Nanobody design against a Suppressor of forked domain-containing protein from Mesangiospermae

Target sequence: MLNYVGNDVASGPVWMEYIAFLKSMPVMTPQEESHRMTTIRKVYQKAILVPTSHVEQLWKDYDNFENSVSRTLAKGLLSEYQPKFNSAKAVYRERKKYIDDIDWNMLATPSTGSYKKSNSVWHGKDF

Starting nanobody, numbered sequentially along the chain like the target: QVQLQESGGGLVQPGGSLRLSCAASGTILGPSPVGWYRQAPGKERELVASIFFDGDTDYAESVEGRFTISRDNVKNTLYLQMNSLKPEDTAMYYCRDFFGDSWGQGTQVTVSS

A model of the two together, with the target as the first chain:
């Protein structure tokens, strides 16, 4: 698990953009390409364990990545990581339900504020 | 936003060592990977080393075994220890949070006999 629960929920775009960056880098030799693919695999395998809003998209992208590399190896790797991904997905869904309840309660109160200091446990505070 | 400032570059003979520093104005403990990049004259910028929040590291093939990236979370500083330097390592070196919007001025490393 990478870090704090709040950072986990918000970090999905970071993982996706980093992977896109790695895929976009030019490589000149088969050895460099192999190294890049190993790095991309490492990053995906970290990203799908983090309960972010994008964990399902990251899993789909990881599935596609491994199948593009080797369909034979993909089956084993995806089988190994599927339960870990399912756990992260379940954690995210539980946290999102909790967060949505907080947002609804803030909007429904007579003193609805754009400033939710006491209720922003899992969000970065910025104002 | 986090602001990053590079230092520690200089002129060094082949086989020498340098330690680059990257001071951050805010915390670099977020999920974003942080890394060192370099750009030699007439070449595209390349990723040299990166460190993830969990401390795992990754290196370009051309520098593996010679360079070491590290982070001091108390000082909010990223380091690149460069050993066994070669003329091919001559470049402007930049540190960057991956999501940073802009590059700093960098620090020049020149390896020349």
């Amino acid at each position: 698990m990478l870090n704090y629960v709040g950072n986990d929920v918000a970090s999905g775009p970071v993982w996706m953009e980093y992977i896109a960056f790695l895929k976009s880098m030019p490589v000149m030799t088969p050895q460099e390409e192999s190294h890049r693919m190993t790095t991309i695999r490492k990053v995906y395998q970290k990203a799908i364990l983090v309960p972010t809003s994008h964990v399902e998209q990251l899993w789909k992208d990881y599935d596609n990545f491994e199948n593009s590399v080797s369909r034979t190896l993909a089956k084993g790797l995806l089988s190994e990581y599927q339960p870990k991904f399912n756990s992260a997905k379940a954690v995210y869904r539980e946290r999102k339900k909790y967060i949505d309840d907080i947002d609804w309660n803030m909007l429904a109160t007579p003193s609805t504020g754009s400033y939710k200091k006491s209720n922003s446990v899992w969000h970065g505070k910025d104002f | 936003q986090v602001q990053l400032q590079e230092s520690g570059g200089g002129l060094v003979q082949p086989g020498g060592s340098l330690r680059l520093s990257c001071a951050a104005s805010g915390t670099i403990l977020g999920p974003s990977p942080v890394g060192w990049y370099r750009q030699a004259p007439g070449k595209e910028r390349e990723l040299v080393a990166s460190i993830f929040f969990d401390g795992d590291t990754d290196y370009a093939e051309s520098v593996e075994g010679r360079f070491t990236i590290s982070r001091d979370n108390v000082k909010n500083t990223l380091y690149l220890q460069m050993n066994s330097l070669k003329p091919e390592d001559t470049a402007m070196y930049y540190c960057r949070d991956f999501f940073g919007d802009s590059w700093g001025q960098g620090t020049q490393v020149t390896v020349s006999s």

All structures and outcomes here are computed predictions, and none comes from a measurement.

The first variant changes the nanobody's D to N at position 56 in CDR2 and F to Y at position 99 in CDR3. The starting design has no reliable pose, so neither old residue has known contacts. In the prediction, this looks like a step backward. The variant is also poorly placed, leaving no contacts to explain why.

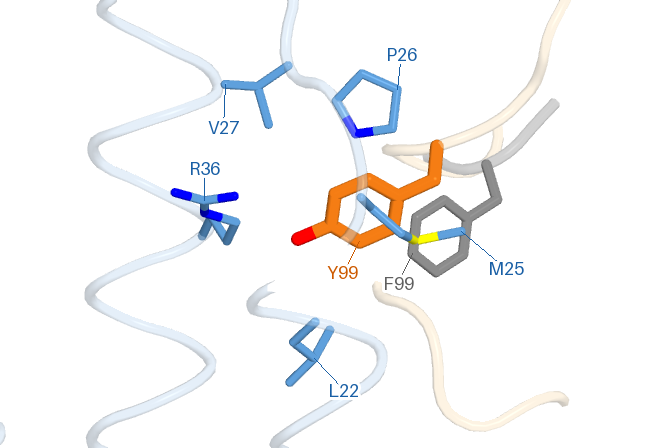
F to Y at 99 near target L22, M25 and R36, with the old binder laid onto the new pose (old side chain gray, new orange, target blue). These views use one predicted model apiece and draw its polar contacts as dashes; the discussion ignores those that don't recur across predictions.

Again from the starting design, a variant takes D to F at position 56 and D to K at position 58, both in CDR2 and without assignable partners. The predicted binding call is weaker. No dependable pose emerges.

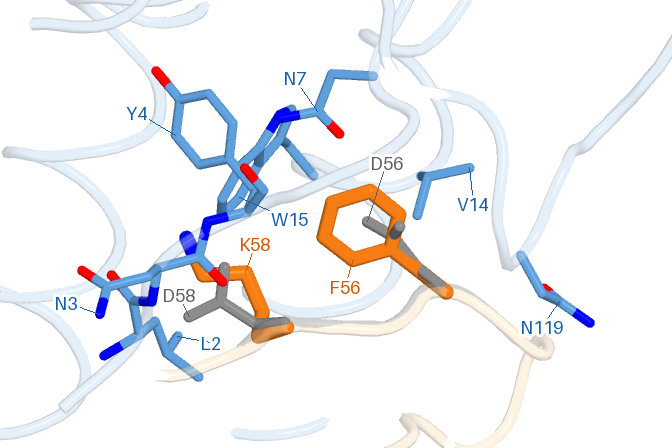
D to F at 56 and D to K at 58 near target Y4, V14 and W15, with the old binder laid onto the new pose.

Next is F to R at position 98 in CDR3, where the phenylalanine has no established contacts. It is flagged as probably looser than the starting design in the model. Its placement remains uncertain.

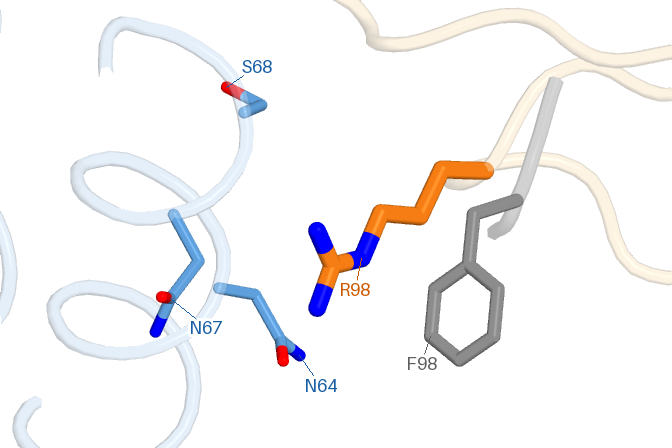
F to R at 98 near target N64, N67 and S68, with the old binder laid onto the new pose.

F to V at position 52 shrinks a CDR2 residue whose partners are likewise unknown. As a result, predicted affinity decreases. There is still no trustworthy interface to interpret.

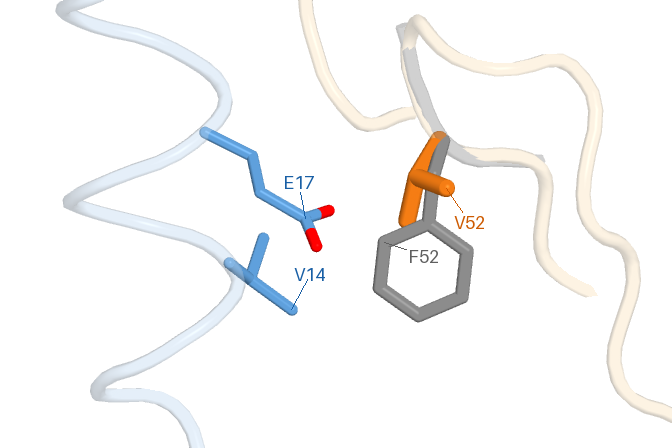
F to V at 52 near target V14 and E17, with the old binder laid onto the new pose.

Another variant combines S to D at position 50 with D to V at position 58, two CDR2 sites without defined contacts. The binder is predicted to bind much more tightly, and this becomes the best design so far. A clear pose appears, in which D50 hydrogen-bonds to and packs against target Y18, while V58 rests on target T39. Valine may suit that small, uncharged neighbor better than aspartate, but the mutations are not tested separately.

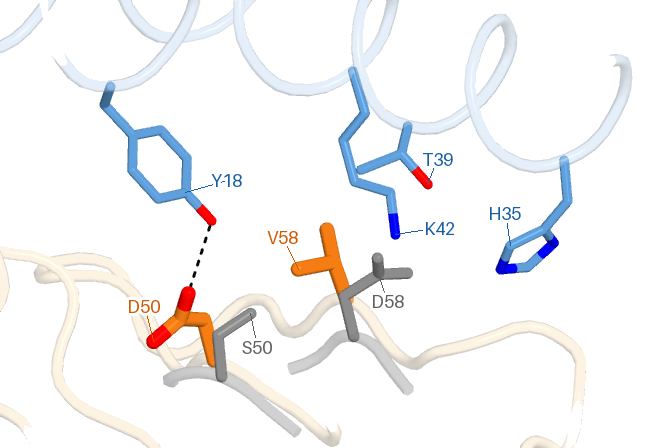
S to D at 50 and D to V at 58, with target Y18, H35, T39 and K42.

On this new background, a variant takes D to G at position 50 and D to E at position 56. D50 engages target Y18, and D56 packs and forms salt bridges with target K42 and K46. The modelled association deteriorates sharply, and the pose is no longer reliable. Glycine has no side chain to offer the tyrosine, and the longer glutamate may misplace its charge; either could be responsible.

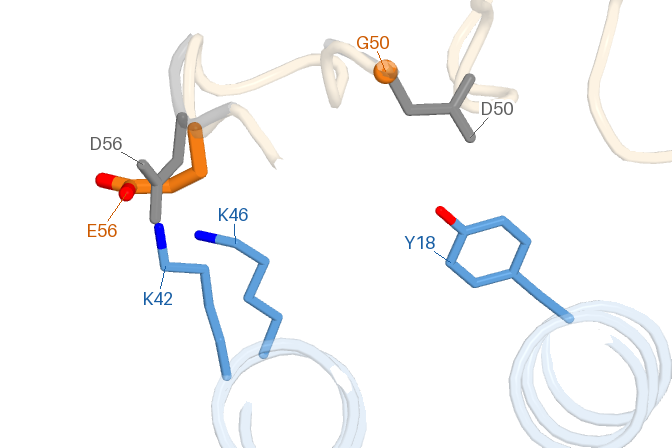
D to G at 50 and D to E at 56 with target Y18, K42 and K46, the variant laid onto the earlier design's pose.

F to Y at position 99 is now tried alone, replacing a ring that lies against target V14 and W15. The prediction looks like a large step backward, with no settled pose. The added hydroxyl is probably too polar or too bulky for this hydrophobic spot.

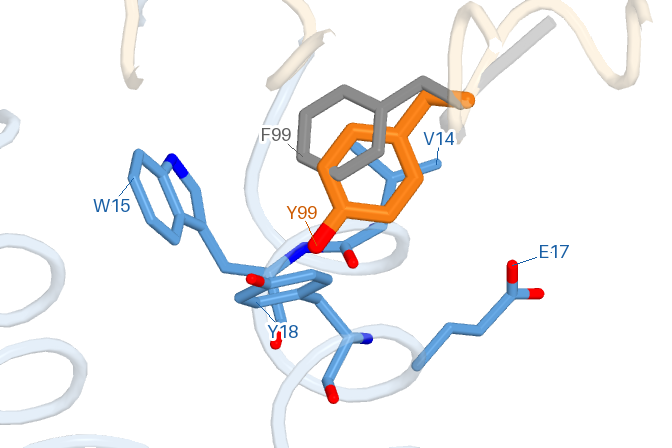
F to Y at 99 with target V14, W15, E17 and Y18, the variant laid onto the earlier design's pose.

In CDR1, a variant takes P to I at position 31 and P to F at position 33. These prolines touch target S11 and Y18, respectively. The predicted binding call is about unchanged, and the mutations are not kept. I31 reaches target Y4 and F33 covers target V14 and Y18, but the binder's F98 loses target E17 and F21. The gains and losses may cancel.

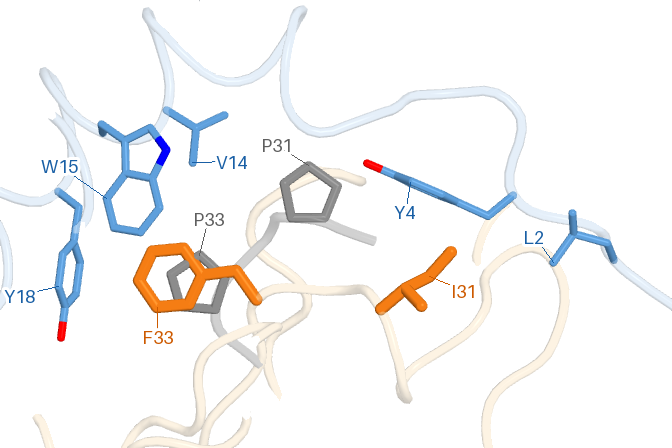
P to I at 31 and P to F at 33 near target Y4, V14 and Y18, with the old binder laid onto the new pose.

F to R at position 98 returns, now replacing a ring that packs against target E17, Y18 and F21. The model flags it as probably far looser than the best design so far, and gives no dependable pose. Although arginine could in principle pair with E17, it likely cannot replace the ring's packing against the target's aromatics.

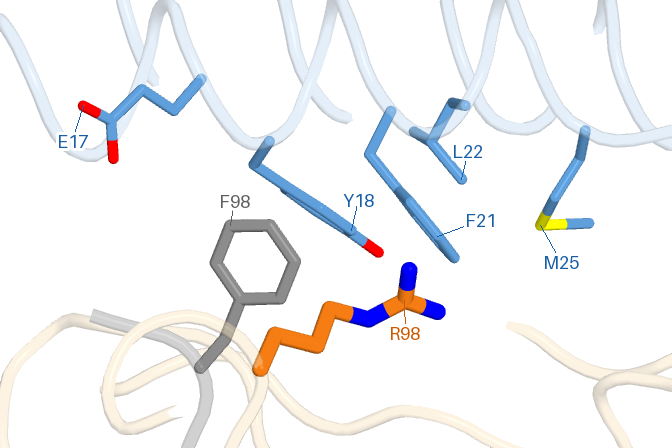
F to R at 98, with target E17, Y18 and F21.

The next variant takes F to W at position 52 and D to F at position 54 in CDR2. F52 sits against target W15, Y18, V43 and K46, and D54 forms a salt bridge with that same lysine. Predicted affinity decreases steeply, and the pose becomes uncertain. Tryptophan may crowd the site, while phenylalanine cannot pair with a charge; their shares of the loss are unknown.

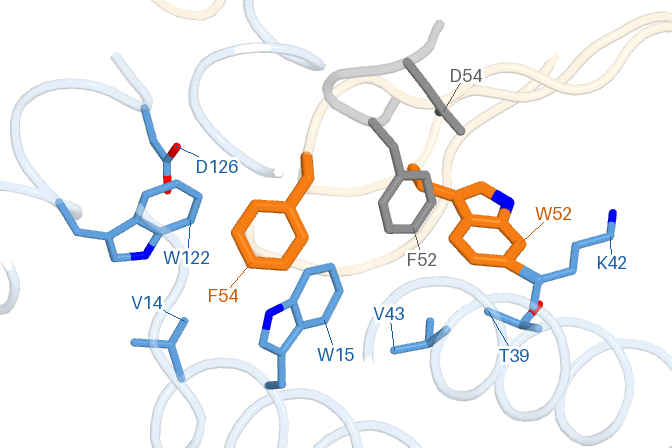
F to W at 52 and D to F at 54, with target V14, W15, K42 and V43.

D to E at position 56 is then paired with F to D at position 98. The old residues contact target K42 and K46, and target E17, Y18 and F21, respectively. The binder is predicted to bind much less tightly. It adopts a different pose, with E56 salt-bridged to target R93, and D98 hydrogen-bonded to target Y92 and salt-bridged to target K96. These polar contacts apparently do not make up for the original site.

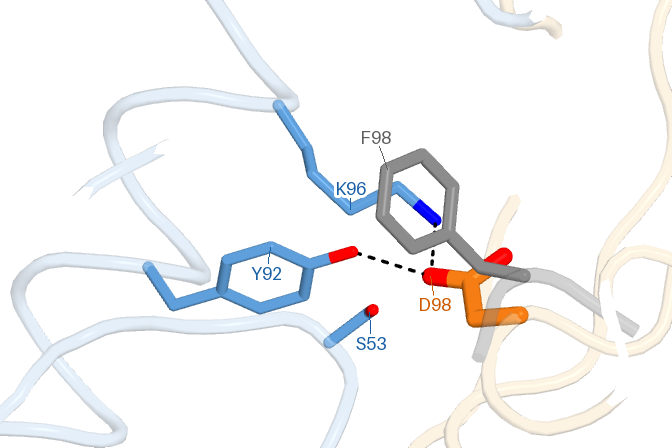
F to D at 98 near target S53, Y92 and K96, with the old binder laid onto the new pose.

Another variant takes S to T at position 32 in CDR1 and D back to S at position 50. S32 has no consistent partner, whereas D50 engages target Y18. The modelled association seems to hold, and the best design so far stays. In a shifted pose, T32 packs against target V14 and W15, P33 gains target W15, and S50 still hydrogen-bonds to target Y18. Position 50 therefore need not be charged here, which hints that V58 mattered in the earlier gain, though T32 could be compensating.

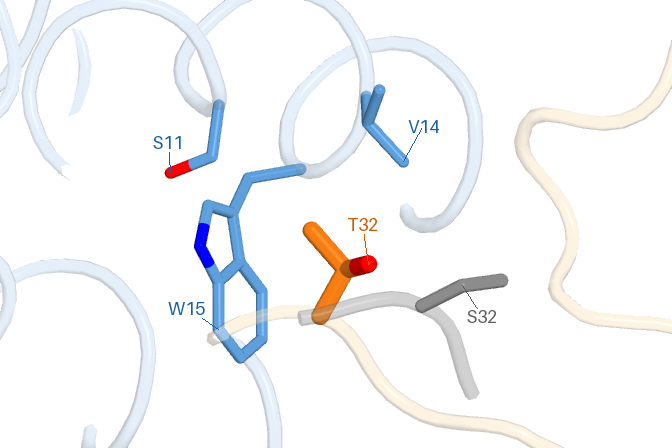
S to T at 32, with target S11, V14 and W15.

P to L at position 31 comes with F to I at position 98. P31 touches target S11, and F98 spans target E17, Y18 and F21. This looks like a step backward in the prediction. L31 finds no regular partner, and I98 keeps only target Y18. Reduced packing at either position could account for it.

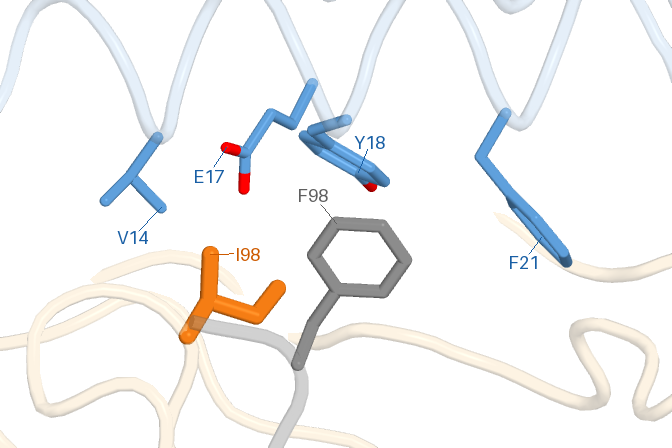
F to I at 98, with target V14, E17, Y18 and F21.

Next, T to I at position 57 in CDR2 accompanies F to L at position 98. The backbone of T57 hydrogen-bonds to target K42, and F98 covers target E17, Y18 and F21. The predicted binding call is weaker. I57 only grazes target K42, and L98 touches target V14 and Y18. Neighboring contacts rearrange, with the binder's P33 and D50 no longer packing against target Y18. The lost hydrogen bond and the lost ring are both plausible causes.

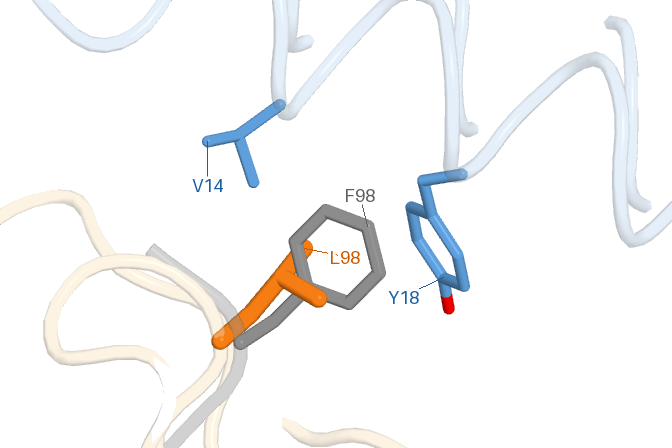
F to L at 98 near target V14 and Y18, with the old binder laid onto the new pose.

F to Y at position 53 alters a CDR2 ring resting on target W15. The model flags it as probably indistinguishable from the best design so far, and it is not kept. Y53 has no persistent target contact, which suggests that this ring contributes little.

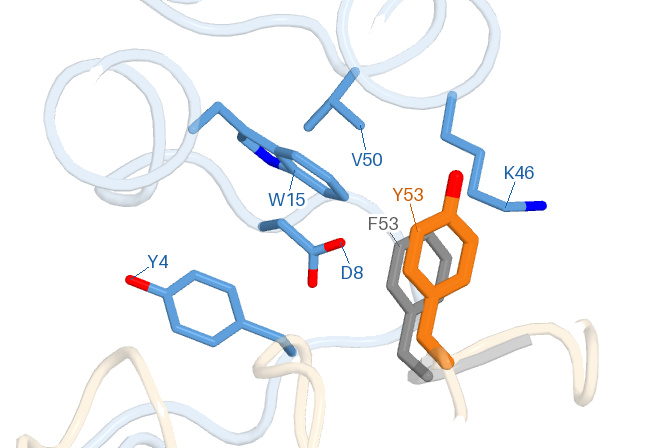
F to Y at 53, with target Y4, D8, W15, K46 and V50.

P to S at position 33 replaces a proline packed against target Y18. As a result, predicted affinity falls a long way. S33 hardly reaches the tyrosine, the pose shifts, and packing is lost between D50 and target Y18 and between D56 and target K42. Since phenylalanine was tolerated here alongside I31, the position probably needs nonpolar surface more than proline's rigidity.

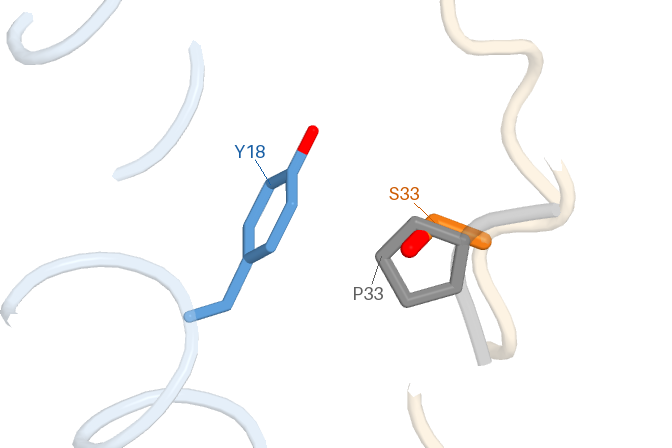
P to S at 33, with target Y18.

F to D at position 98 is tried alone, removing the ring from target E17, Y18 and F21. The binder is predicted to bind less tightly. It again moves to a different pose, with D98 engaging target Y92 and K96. This mutation is thus enough to displace it, plausibly because a carboxylate is unwelcome beside aromatic rings and a glutamate. The larger loss with E56 included suggests that glutamate carries its own cost.

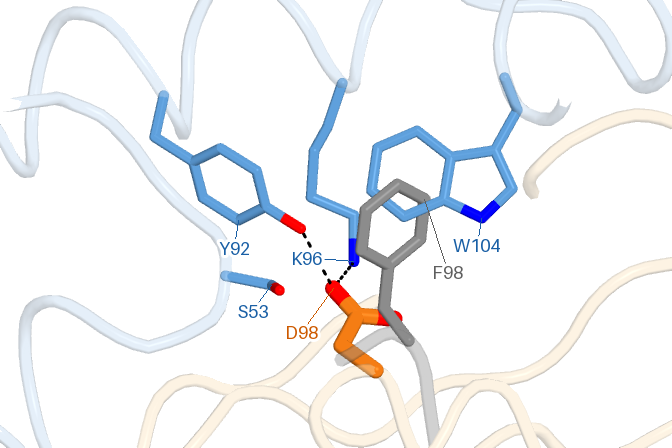
F to D at 98 near target Y92, K96 and W104, with the old binder laid onto the new pose.

F to L at position 99 changes the residue lying against target V14 and W15. The modelled association seems to improve, making this the best design so far. L99 touches only target V14, while P33 gains that valine and framework L47 gains target M25. Some packing is lost, between F52 and target V43 and K46, and between D56 and target K42. A smaller nonpolar side chain may let the binder seat better, consistent with tyrosine's poor showing.

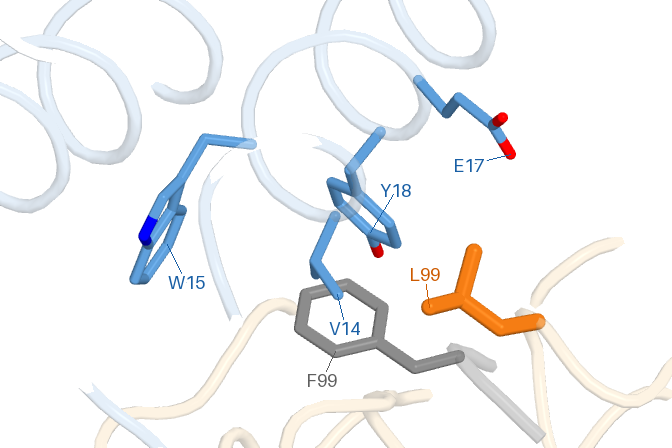
F to L at 99, with target V14, W15, E17 and Y18.

With L99 retained, a variant takes T to S at position 57, whose backbone hydrogen-bonds to target K42. The prediction looks like an improvement, and the mutation is kept. S57 preserves the hydrogen bond, and neighboring D56 picks up a salt bridge to the same lysine, which it also had before the change to L99. Removing the methyl group may help the loop settle around that lysine.

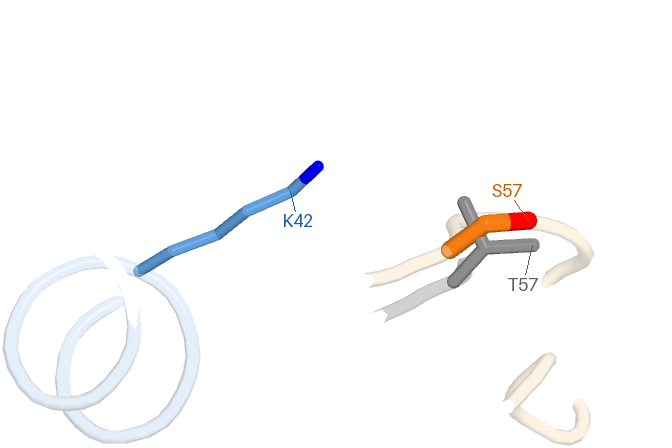
T to S at 57, with target K42.

The best design overall carries D50, S57, V58 and L99. It has a confidently modelled interface and is predicted to bind far better than the starting design.

Final sequence: QVQLQESGGGLVQPGGSLRLSCAASGTILGPSPVGWYRQAPGKERELVADIFFDGDSVYAESVEGRFTISRDNVKNTLYLQMNSLKPEDTAMYYCRDFLGDSWGQGTQVTVSS

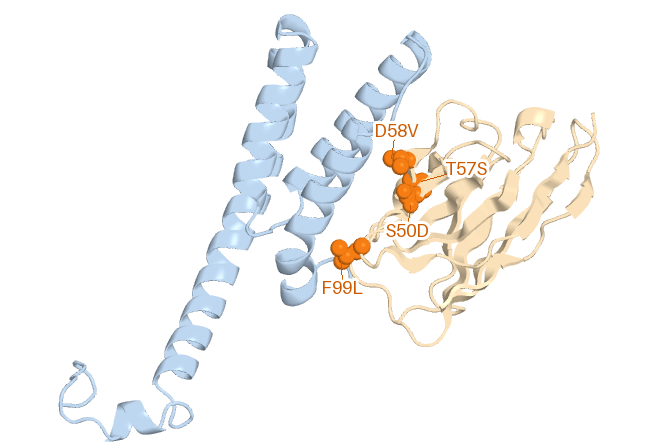
The final complex, with the target pale blue, the binder pale orange and side chains that differ from the start as orange spheres.

The predictions favor a binder that covers the target's hydrophobic helical patch of V14, W15, Y18 and F21. On the nanobody, that means phenylalanine at 98, a nonpolar residue at 33 and leucine at 99 in preference to an aromatic ring. F52 also packs into this patch, framework Y37 and L47 cover target F21, and position 50 supplies a hydrogen bond to target Y18 through aspartate or serine. Position 53 tolerates either phenylalanine or tyrosine.

Beside the patch, the favored design meets target K42 and K46 with aspartates at 54 and 56 and the backbone of a small residue at 57. V58 packs against target Y18 and T39, and Y59, E61 and E64 contact target H35. The predictions most clearly disfavor charge at 98, tyrosine at 99 and serine at 33. Glycine at 50, tryptophan at 52, isoleucine at 57 and replacements for the aspartates at 54 and 56 also merit caution, although each is seen only alongside another mutation.